Biochemist: The target is a putative nickel-responsive regulator from an unclassified Limnohabitans.

Target sequence: MERITISIEPELATILDELTQRHGYASRSEAMRDLIRGWHSQDAVQKNETLHCVAYMGYVYNHHDRTVAERLSHIQHDQHDLSISSMHMHLDHDHCLEVAFLKGRTQEVRQFAHKVIAQTGVRHGQVQILPMHRSETDAGHDHGDGVHHAHLQPTS

Starting minibinder: SSYRIFIFIWEIYFRDEKTGKKKTVRIIIIIIIDEDDGTVVVIVYIVVDDDDDGSVYGSFVFPFKLSN

Predicted starting complex, target first:
Amino acid sequence: MERITISIEPELATILDELTQRHGYASRSEAMRDLIRGWHSQDAVQKNETLHCVAYMGYVYNHHDRTVAERLSHIQHDQHDLSISSMHMHLDHDHCLEVAFLKGRTQEVRQFAHKVIAQTGVRHGQVQILPMHRSETDAGHDHGDGVHHAHLQPTS
Amino acid sequence: SSYRIFIFIWEIYFRDEKTGKKKTVRIIIIIIIDEDDGTVVVIVYIVVDDDDDGSVYGSFVFPFKLSN
Repeated sequence: MERITISIEPELATILDELTQRHGYASRSEAMRDLIRGWHSQDAVQKNETLHCVAYMGYVYNHHDRTVAERLSHIQHDQHDLSISSMHMHLDHDHCLEVAFLKGRTQEVRQFAHKVIAQTGVRHGQVQILPMHRSETDAGHDHGDGVHHAHLQPTS
Repeated sequence: SSYRIFIFIWEIYFRDEKTGKKKTVRIIIIIIIDEDDGTVVVIVYIVVDDDDDGSVYGSFVFPFKLSN
């Protein structure tokens, strides 16, 4: 077993102690080892299984602000490698909720979602990424290469 | 057939600019993936709740199907 010494701020040490007690670890060291193993396990799963994903994202914007609406439309129009489907709902006279469903390569999905959420005038941005394996579609000569074209019928 | 089902709940706290009332928007997203052919079906349920006394609001269900 290798011994290491770390210096951390008192506030972080308090948080670590709360975590240690809440989860019933016998020591800070046991808690730290479990945190590292947990992170590594999730990282390995994401790298090995997440070349493709399905994701959802949501955001709110003022649809009377033509600059925001135009920038969002441009970002979506420039996207070539993603299947994007969205729905649109008015929250009030000025604001829209957009919920978008994305399918594609995980890196491209993440980059697109963050680009939209980072736009000035976009509020309440959220993205959730679901890693997926490529589906087996060889029976019937359709293939699941992770690119899906969704046909959504907006009901706004 | 083998299916994967994901359920997500997303809450937004929002102020209506016309009335000044606070709204809670809860979005429930159900994603169903058919693991045999990769078909994705999305069901969206949106609940809007005002913080006003006795307010009743509409609920919406938007079934979507994502397909190849």

Structural biologist: Every structure and effect we discuss rests on computational prediction, not measurement.

Biochemist: Tell me what the binder swaps Ile27Glu and Phe64Tyr do to affinity for the target.

Structural biologist: They lower predicted affinity sharply, so the starting design remains the parent. Binder Ile27, on strand 2, rests against target Leu97, while Phe64, on strand 4, has no steady partner. The mutant cannot be placed reliably. Burying a charge beside leucine is a plausible cause, though the tyrosine may contribute.

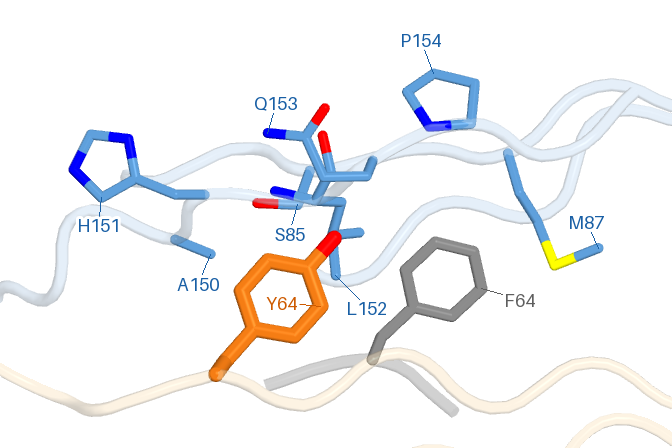
Phe64Tyr near target Ser85 and Met87, with the old side chain gray, the new one orange and target residues blue. The close-ups each come from a single predicted structure, whose polar contacts are dashed; the discussion ignores those that don't recur across predictions.

Biochemist: Should I prioritize Phe6Tyr with Lys23Leu when choosing binders to make?

Structural biologist: Yes, predicted binding rises, and this becomes the parent. On strand 1, either ring at position 6 meets target Leu130. On strand 2, Lys23 gives up a hydrogen bond to the backbone of target Leu91, which the new leucine only grazes. The binder shifts, taking its Glu17 away from target Asp94 and its Lys18 off His93. Less repulsion between the acids might explain the gain.

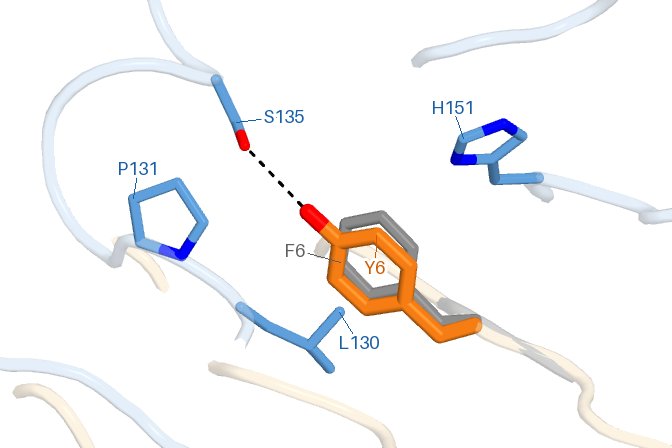
Phe6Tyr beside target Leu130 and Pro131.

Biochemist: Does the Leu23Ile, Val40Ser, Val48Ile mutant show enhanced affinity over the parent?

Structural biologist: No, predicted affinity is greatly diminished. In the parent, Leu23 and Val48 brush target Leu91 and Met89, and Val40, on strand 3, sits against target Val54. No dependable arrangement emerges for the mutant. I suspect small, polar serine spoils that last hydrophobic contact, but it isn't tested alone.

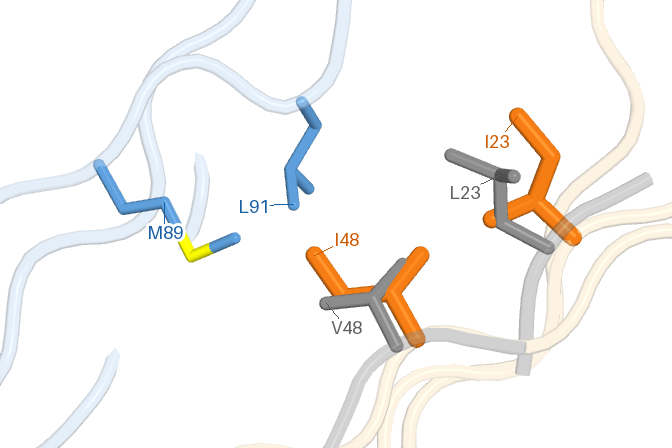
Val48Ile and Leu23Ile with target Met89 and Leu91.

Biochemist: Would one anticipate weaker binding with Ile9Val, Phe14Leu and Leu66Gly?

Structural biologist: No, comparable binding is expected, and the parent stays. Binder position 9 has no stable contact. Phe14 lies against target Leu91, Asp92 and His95, whereas leucine there meets His95 and His124. Gly66 trades leucine's packing against target Phe101 and Lys103 for a backbone hydrogen bond to Lys103. Binder Ile12 also reaches target Val60, while binder Asp16 nears the like-charged Asp94. Gains and losses may cancel.

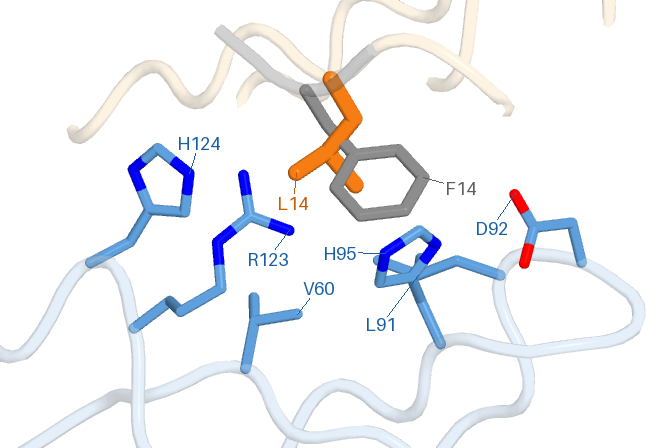
Phe14Leu among target Leu91, Asp92, His95 and His124.

Biochemist: I'd welcome your opinion on whether Ile30Thr with Val42Pro pushes affinity up or down.

Structural biologist: Up, by prediction, and both are carried forward. Binder position 30 has no steady partner, and proline keeps valine's contact with target Phe101. The binder resettles so that its Ile31 also reaches Phe101, and its Glu17 meets target His95, though again near Asp94. The added packing may help, but neither swap can be credited separately.

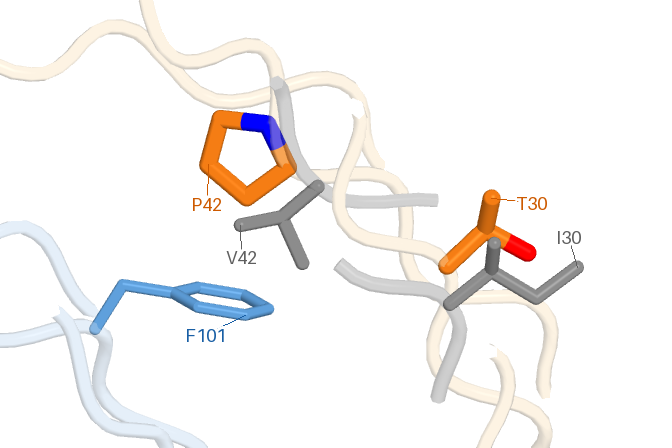
Val42Pro and Ile30Thr, with target Phe101.

Biochemist: What do Lys18Arg and Arg26Tyr do to affinity?

Structural biologist: They lower it in the prediction. The binder's loop residue Lys18 leans on target His93 in this parent, while arginine only skims His93 and Asp94. Position 26 makes no lasting contact. Binder Ile31 loses target Val54, and binder Phe64 loses Ser86 and Met87, perhaps outweighing new contacts from Val44 and Leu66 to target Met87 and Lys103.

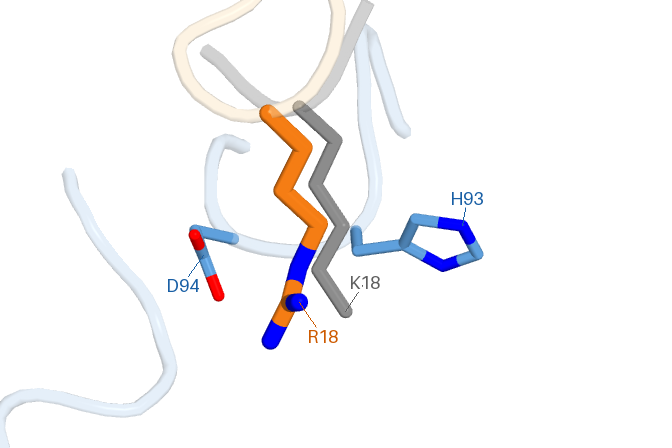
Lys18Arg beside target His93 and Asp94.

Biochemist: Should I prioritize the mutant with Phe8Tyr, Ile9Tyr and Gly38Ala?

Structural biologist: No, modelled binding falls. Tyr8 keeps phenylalanine's contacts with target Tyr56, Gln128 and Leu130, position 9 still has none, and Ala38 loses glycine's light touch on target Lys103 and Met132. Strand 3 gains packing against target Met87 and Met89, while binder Ile31 leaves Val54. These mixed changes don't identify a cause.

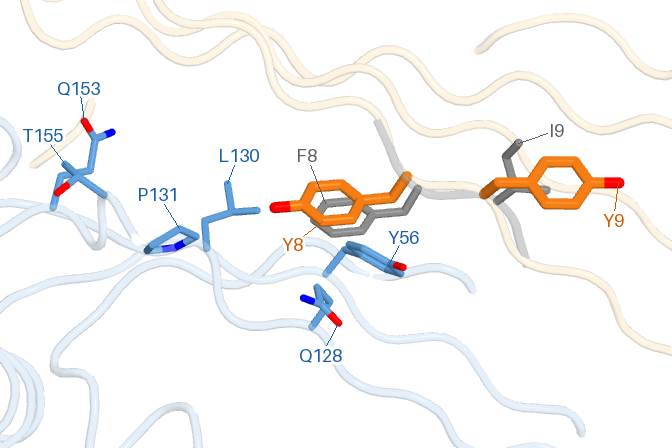
Phe8Tyr and Ile9Tyr, with target Tyr56, Gln128 and Leu130.

Biochemist: Does combining Glu17Lys, Pro42Ala and Ile46Val enhance affinity over the parent?

Structural biologist: Yes, predicted affinity is enhanced, making this the new parent. Glu17 has a backbone hydrogen bond to target Asp92 and touches His95, but holds its negative charge near both Asp92 and Asp94. Lysine contacts those acids only lightly, yet its charge suits them. Ala42 retains target Phe101, and Val46 meets target Met89 and Leu97 where isoleucine meets Met87 and Met89.

As the binder moves, its Arg4 hydrogen-bonds to the backbone of target Pro131, its Val25 reaches Leu91, and its Ile31 exchanges Val54 for Tyr56. Charge relief is an attractive explanation, but the three swaps arrive together.

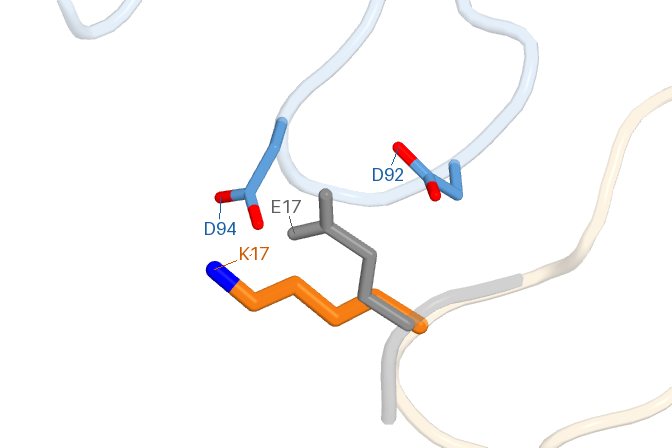
Glu17Lys beside target Asp92 and Asp94.

Biochemist: Would you expect the Ile7Pro, Lys18Arg, Arg26Tyr mutant to bind less well than the parent?

Structural biologist: Yes, much weaker binding is expected. Binder positions 7 and 26 have no regular partners, and either residue at 18 just grazes target His93. The binder shifts, losing Arg4's bond to target Pro131 and Phe60's contact with target Met89. The damage looks indirect, and its source is unclear.

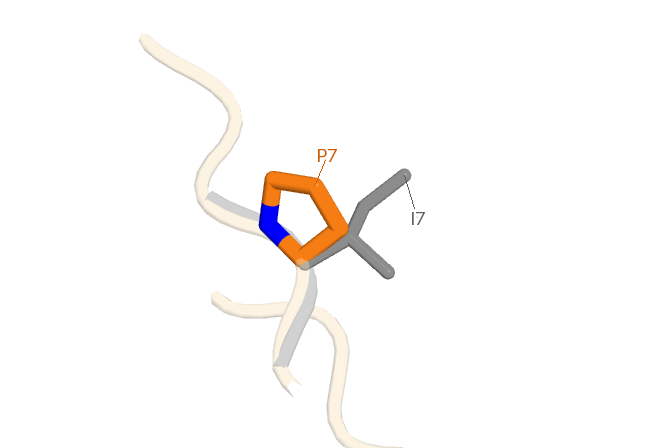
Ile7Pro, with no target residue close enough to draw.

Biochemist: In your opinion, does Arg26Tyr with Ser67Asn push affinity up or down?

Structural biologist: Far down, according to the prediction. The parent's Arg26 has no steady contact, while Ser67, near the binder's end, makes a backbone hydrogen bond to target Lys103. The mutant has no trustworthy placement, and those contacts don't explain so large a drop.

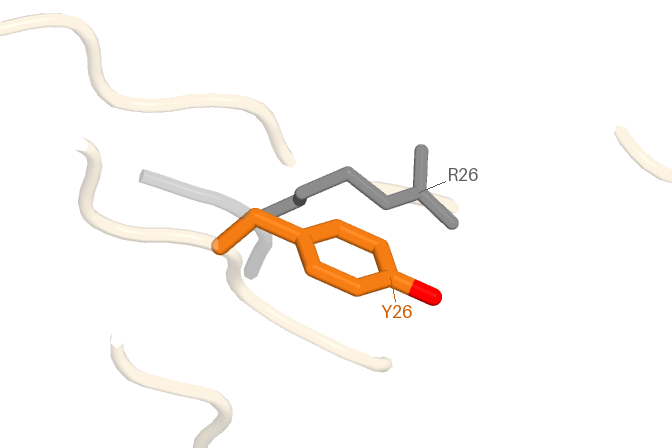
Arg26Tyr, with no target residue within drawing distance.

Biochemist: Tell me how Asp49Thr and Gly58Ser affect affinity.

Structural biologist: They leave computed affinity about unchanged, so the parent stays. These positions, on binder strands 3 and 4, engage the target neither before nor after, which fits a neutral result despite some repositioning.

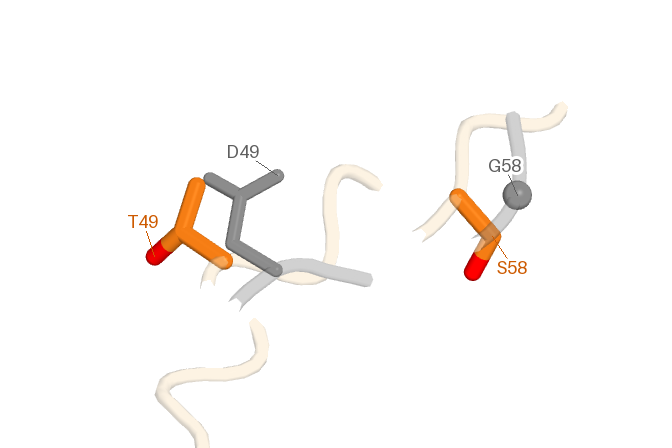
Gly58Ser and Asp49Thr, with no target residue near enough to show.

Biochemist: Should Tyr6Phe with Ala42Pro be a priority?

Structural biologist: No, predicted binding falls steeply. Both swaps restore earlier residues and preserve their contacts with target Leu130 and Phe101. However, binder Phe14 slips off target Asp92, and binder Phe64 off Ser86 and Met87. Proline at 42 belongs to an earlier improvement, so its effect may depend on what it replaces and what surrounds it. Losing the tyrosine hydroxyl could also matter.

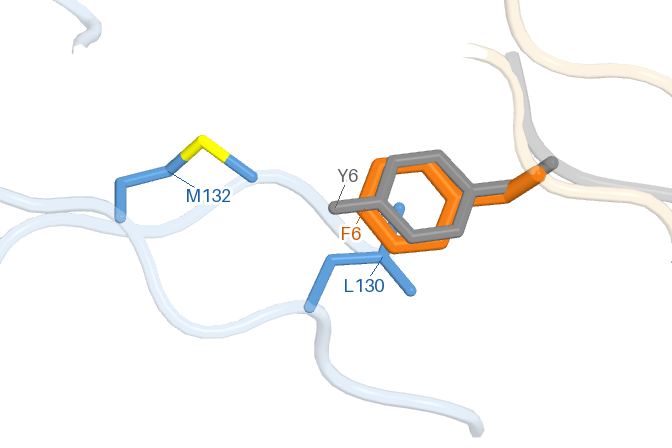
Tyr6Phe near target Leu130 and Met132.

Biochemist: Is affinity enhanced in the Lys18Arg, Tyr45Asp, Ser59Thr mutant?

Structural biologist: No, it is predicted to diminish. Arg18 sits more fully against target His93 than lysine does, and binder positions 45 and 59 remain without partners. Strand 4 gains contacts with target Ser86, Met87 and Phe101, but binder Phe14 loses Asp92, Ile31 loses target Tyr56, and Gly38 loses its backbone bond to target Lys103. Arg18 recurs in weaker mutants, though always in company.

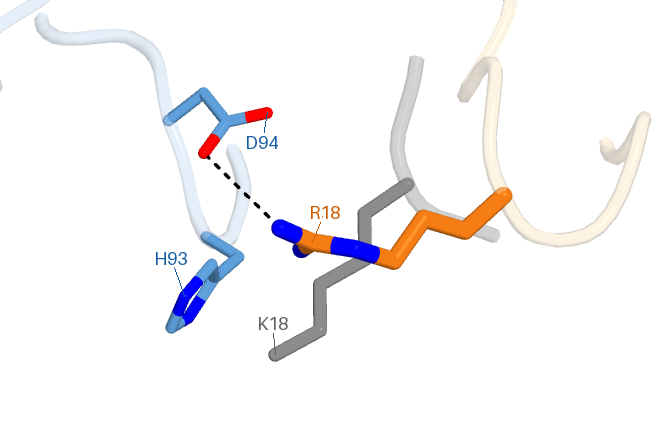
Lys18Arg next to target His93 and Asp94.

Biochemist: Would one anticipate poorer binding from Thr24Lys, Asp49Thr and Ser67Asn?

Structural biologist: No, better binding is expected, and all three enter the parent. Binder positions 24 and 49 have no steady contacts either way. Asn67 gives up serine's backbone bond to target Lys103 and brushes Ser83, while binder Asn68 also loses a hydrogen bond to Lys103. The contacts don't account for this improvement.

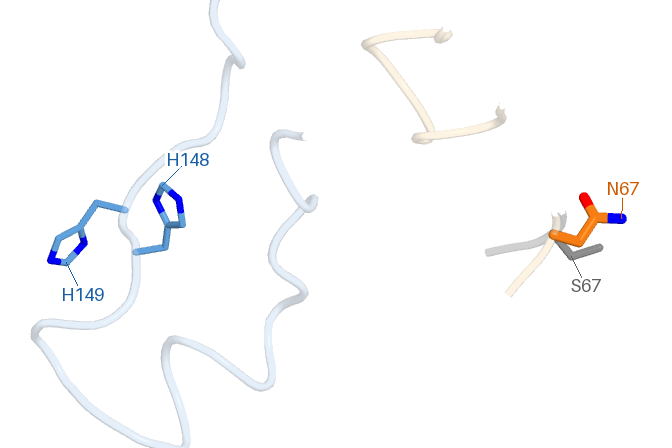
Ser67Asn with target His148 and His149.

Biochemist: Which way do you think Phe8Tyr with Val44Tyr pushes affinity?

Structural biologist: Down, by a large predicted margin. Binder Phe8 nestles against target Tyr56, Gln128 and Leu130, and Val44, on strand 3, fits among target Met87, Val99 and Phe101. The mutant finds no convincing position. Tyrosine is probably too bulky for valine's place, although Phe8Tyr may share the blame.

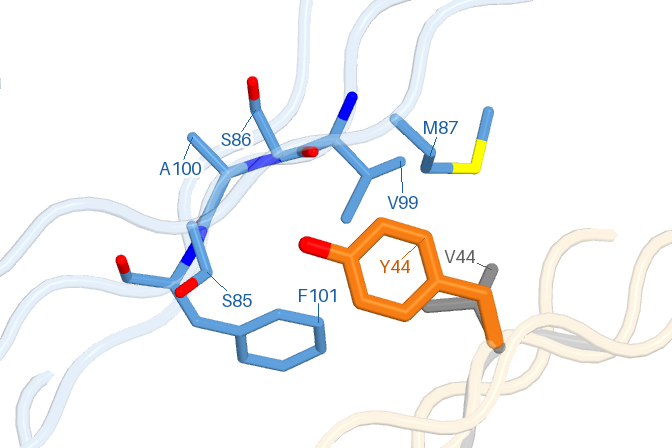
Val44Tyr among target Met87, Val99 and Phe101.

Biochemist: Tell me what Ile7Pro with Arg26Tyr does to affinity.

Structural biologist: Predicted affinity stays about the same, and we keep the parent. Neither position holds the target before or after, though binder Arg4 loses its bond to target Pro131. Proline often disrupts strands, yet this pair is tolerated here. Its earlier poor showing may reflect the accompanying Lys18Arg or the different parent.

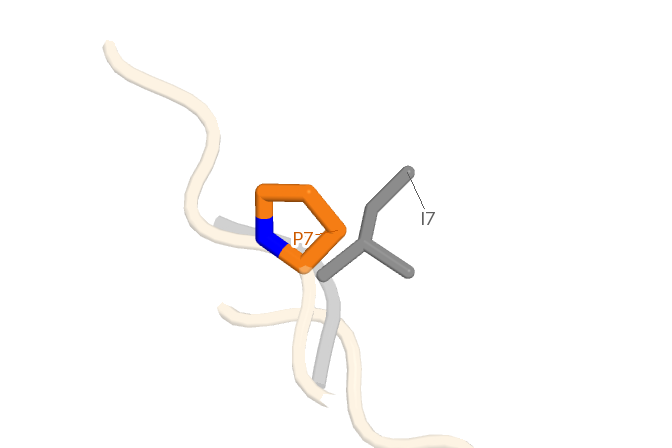
Ile7Pro, without any target residue close enough to show.

Biochemist: Should I prioritize Ile7Pro with Ala42Pro?

Structural biologist: No, computed binding falls. Position 7 still has no partner, and Pro42 keeps alanine's contact with target Phe101. Binder Arg4 trades its bond to target Pro131 for contact with Pro154, and binder Val44 loses Met87. Two strand prolines, each lacking a backbone hydrogen-bond donor, might distort the sheet.

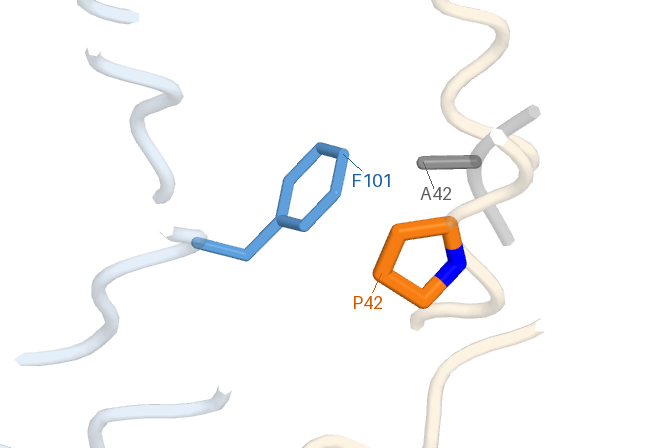
Ala42Pro beside target Phe101.

Biochemist: Does Ile29Phe with Phe62Val give enhanced affinity over the parent?

Structural biologist: No, predicted affinity is much diminished. Ile29, on strand 2, spans target Tyr56 and Phe101, whereas phenylalanine meets Tyr56 and Val99. Val62 still touches target Met87, with a smaller side chain. Binder Trp10 gains a hydrogen bond to target Gln126 but loses Tyr59 and His124. Redistributing bulk seems to upset the fit, even with everything still hydrophobic.

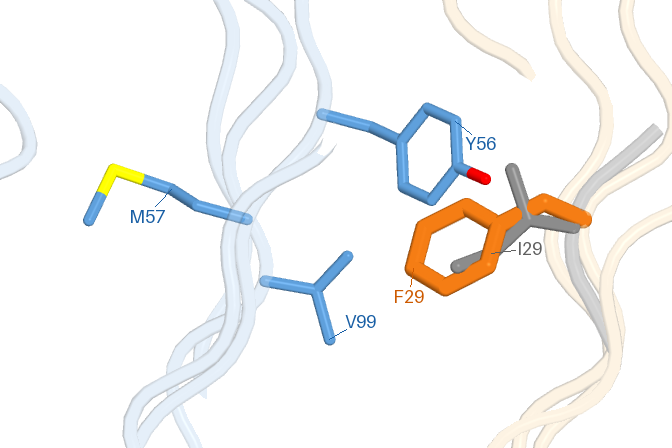
Ile29Phe near target Tyr56, Met57 and Val99.

Biochemist: Which design comes out best overall?

Structural biologist: The one carrying Phe6Tyr, Glu17Lys, Lys23Leu, Thr24Lys, Ile30Thr, Val42Ala, Ile46Val, Asp49Thr and Ser67Asn. It is predicted to bind far better than the start, with a confidently modelled interface.

Final sequence: SSYRIYIFIWEIYFRDKKTGKKLKVRIIITIIIDEDDGTVVAIVYVVVTDDDDGSVYGSFVFPFKLNN

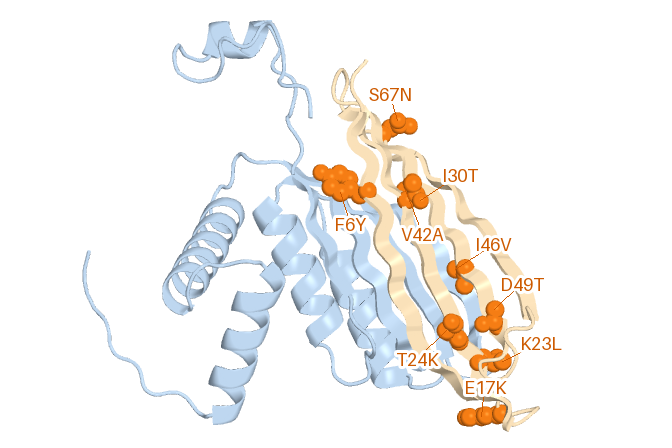
The whole final complex, with the target pale blue, the binder pale orange and side chains that differ from the start as orange spheres.

Biochemist: So what does this target want from a binder?

Structural biologist: The predictions favor a broad hydrophobic sheet laid against the target's strands. Binder strand 1 supplies aromatics: Tyr6 and Phe8 at target Leu130, Trp10 at target Leu97 and His124, and Phe14 at target Leu91 and His95. On strand 4, Phe60, Phe62 and Phe64 cover the region of target Met87 and Met89.

Between them, the predictions favor aliphatic side chains. The binder's isoleucines at 27, 29, 31 and 33, valines at 40, 44 and 46, and alanine at 42 cover a surface that includes target Val54, Tyr56, Met89, Leu97 and Phe101. At loop position 17, positive charge appears preferable, with lysine forming a salt bridge to target Asp94 in the final design.

They disfavor combinations that put polar residues at binder positions 27 or 40, large rings at 29 or 44, tyrosine at 8, arginine at 18, or proline in place of Ala42. Each of those cautions is an inference, because every swap comes with others.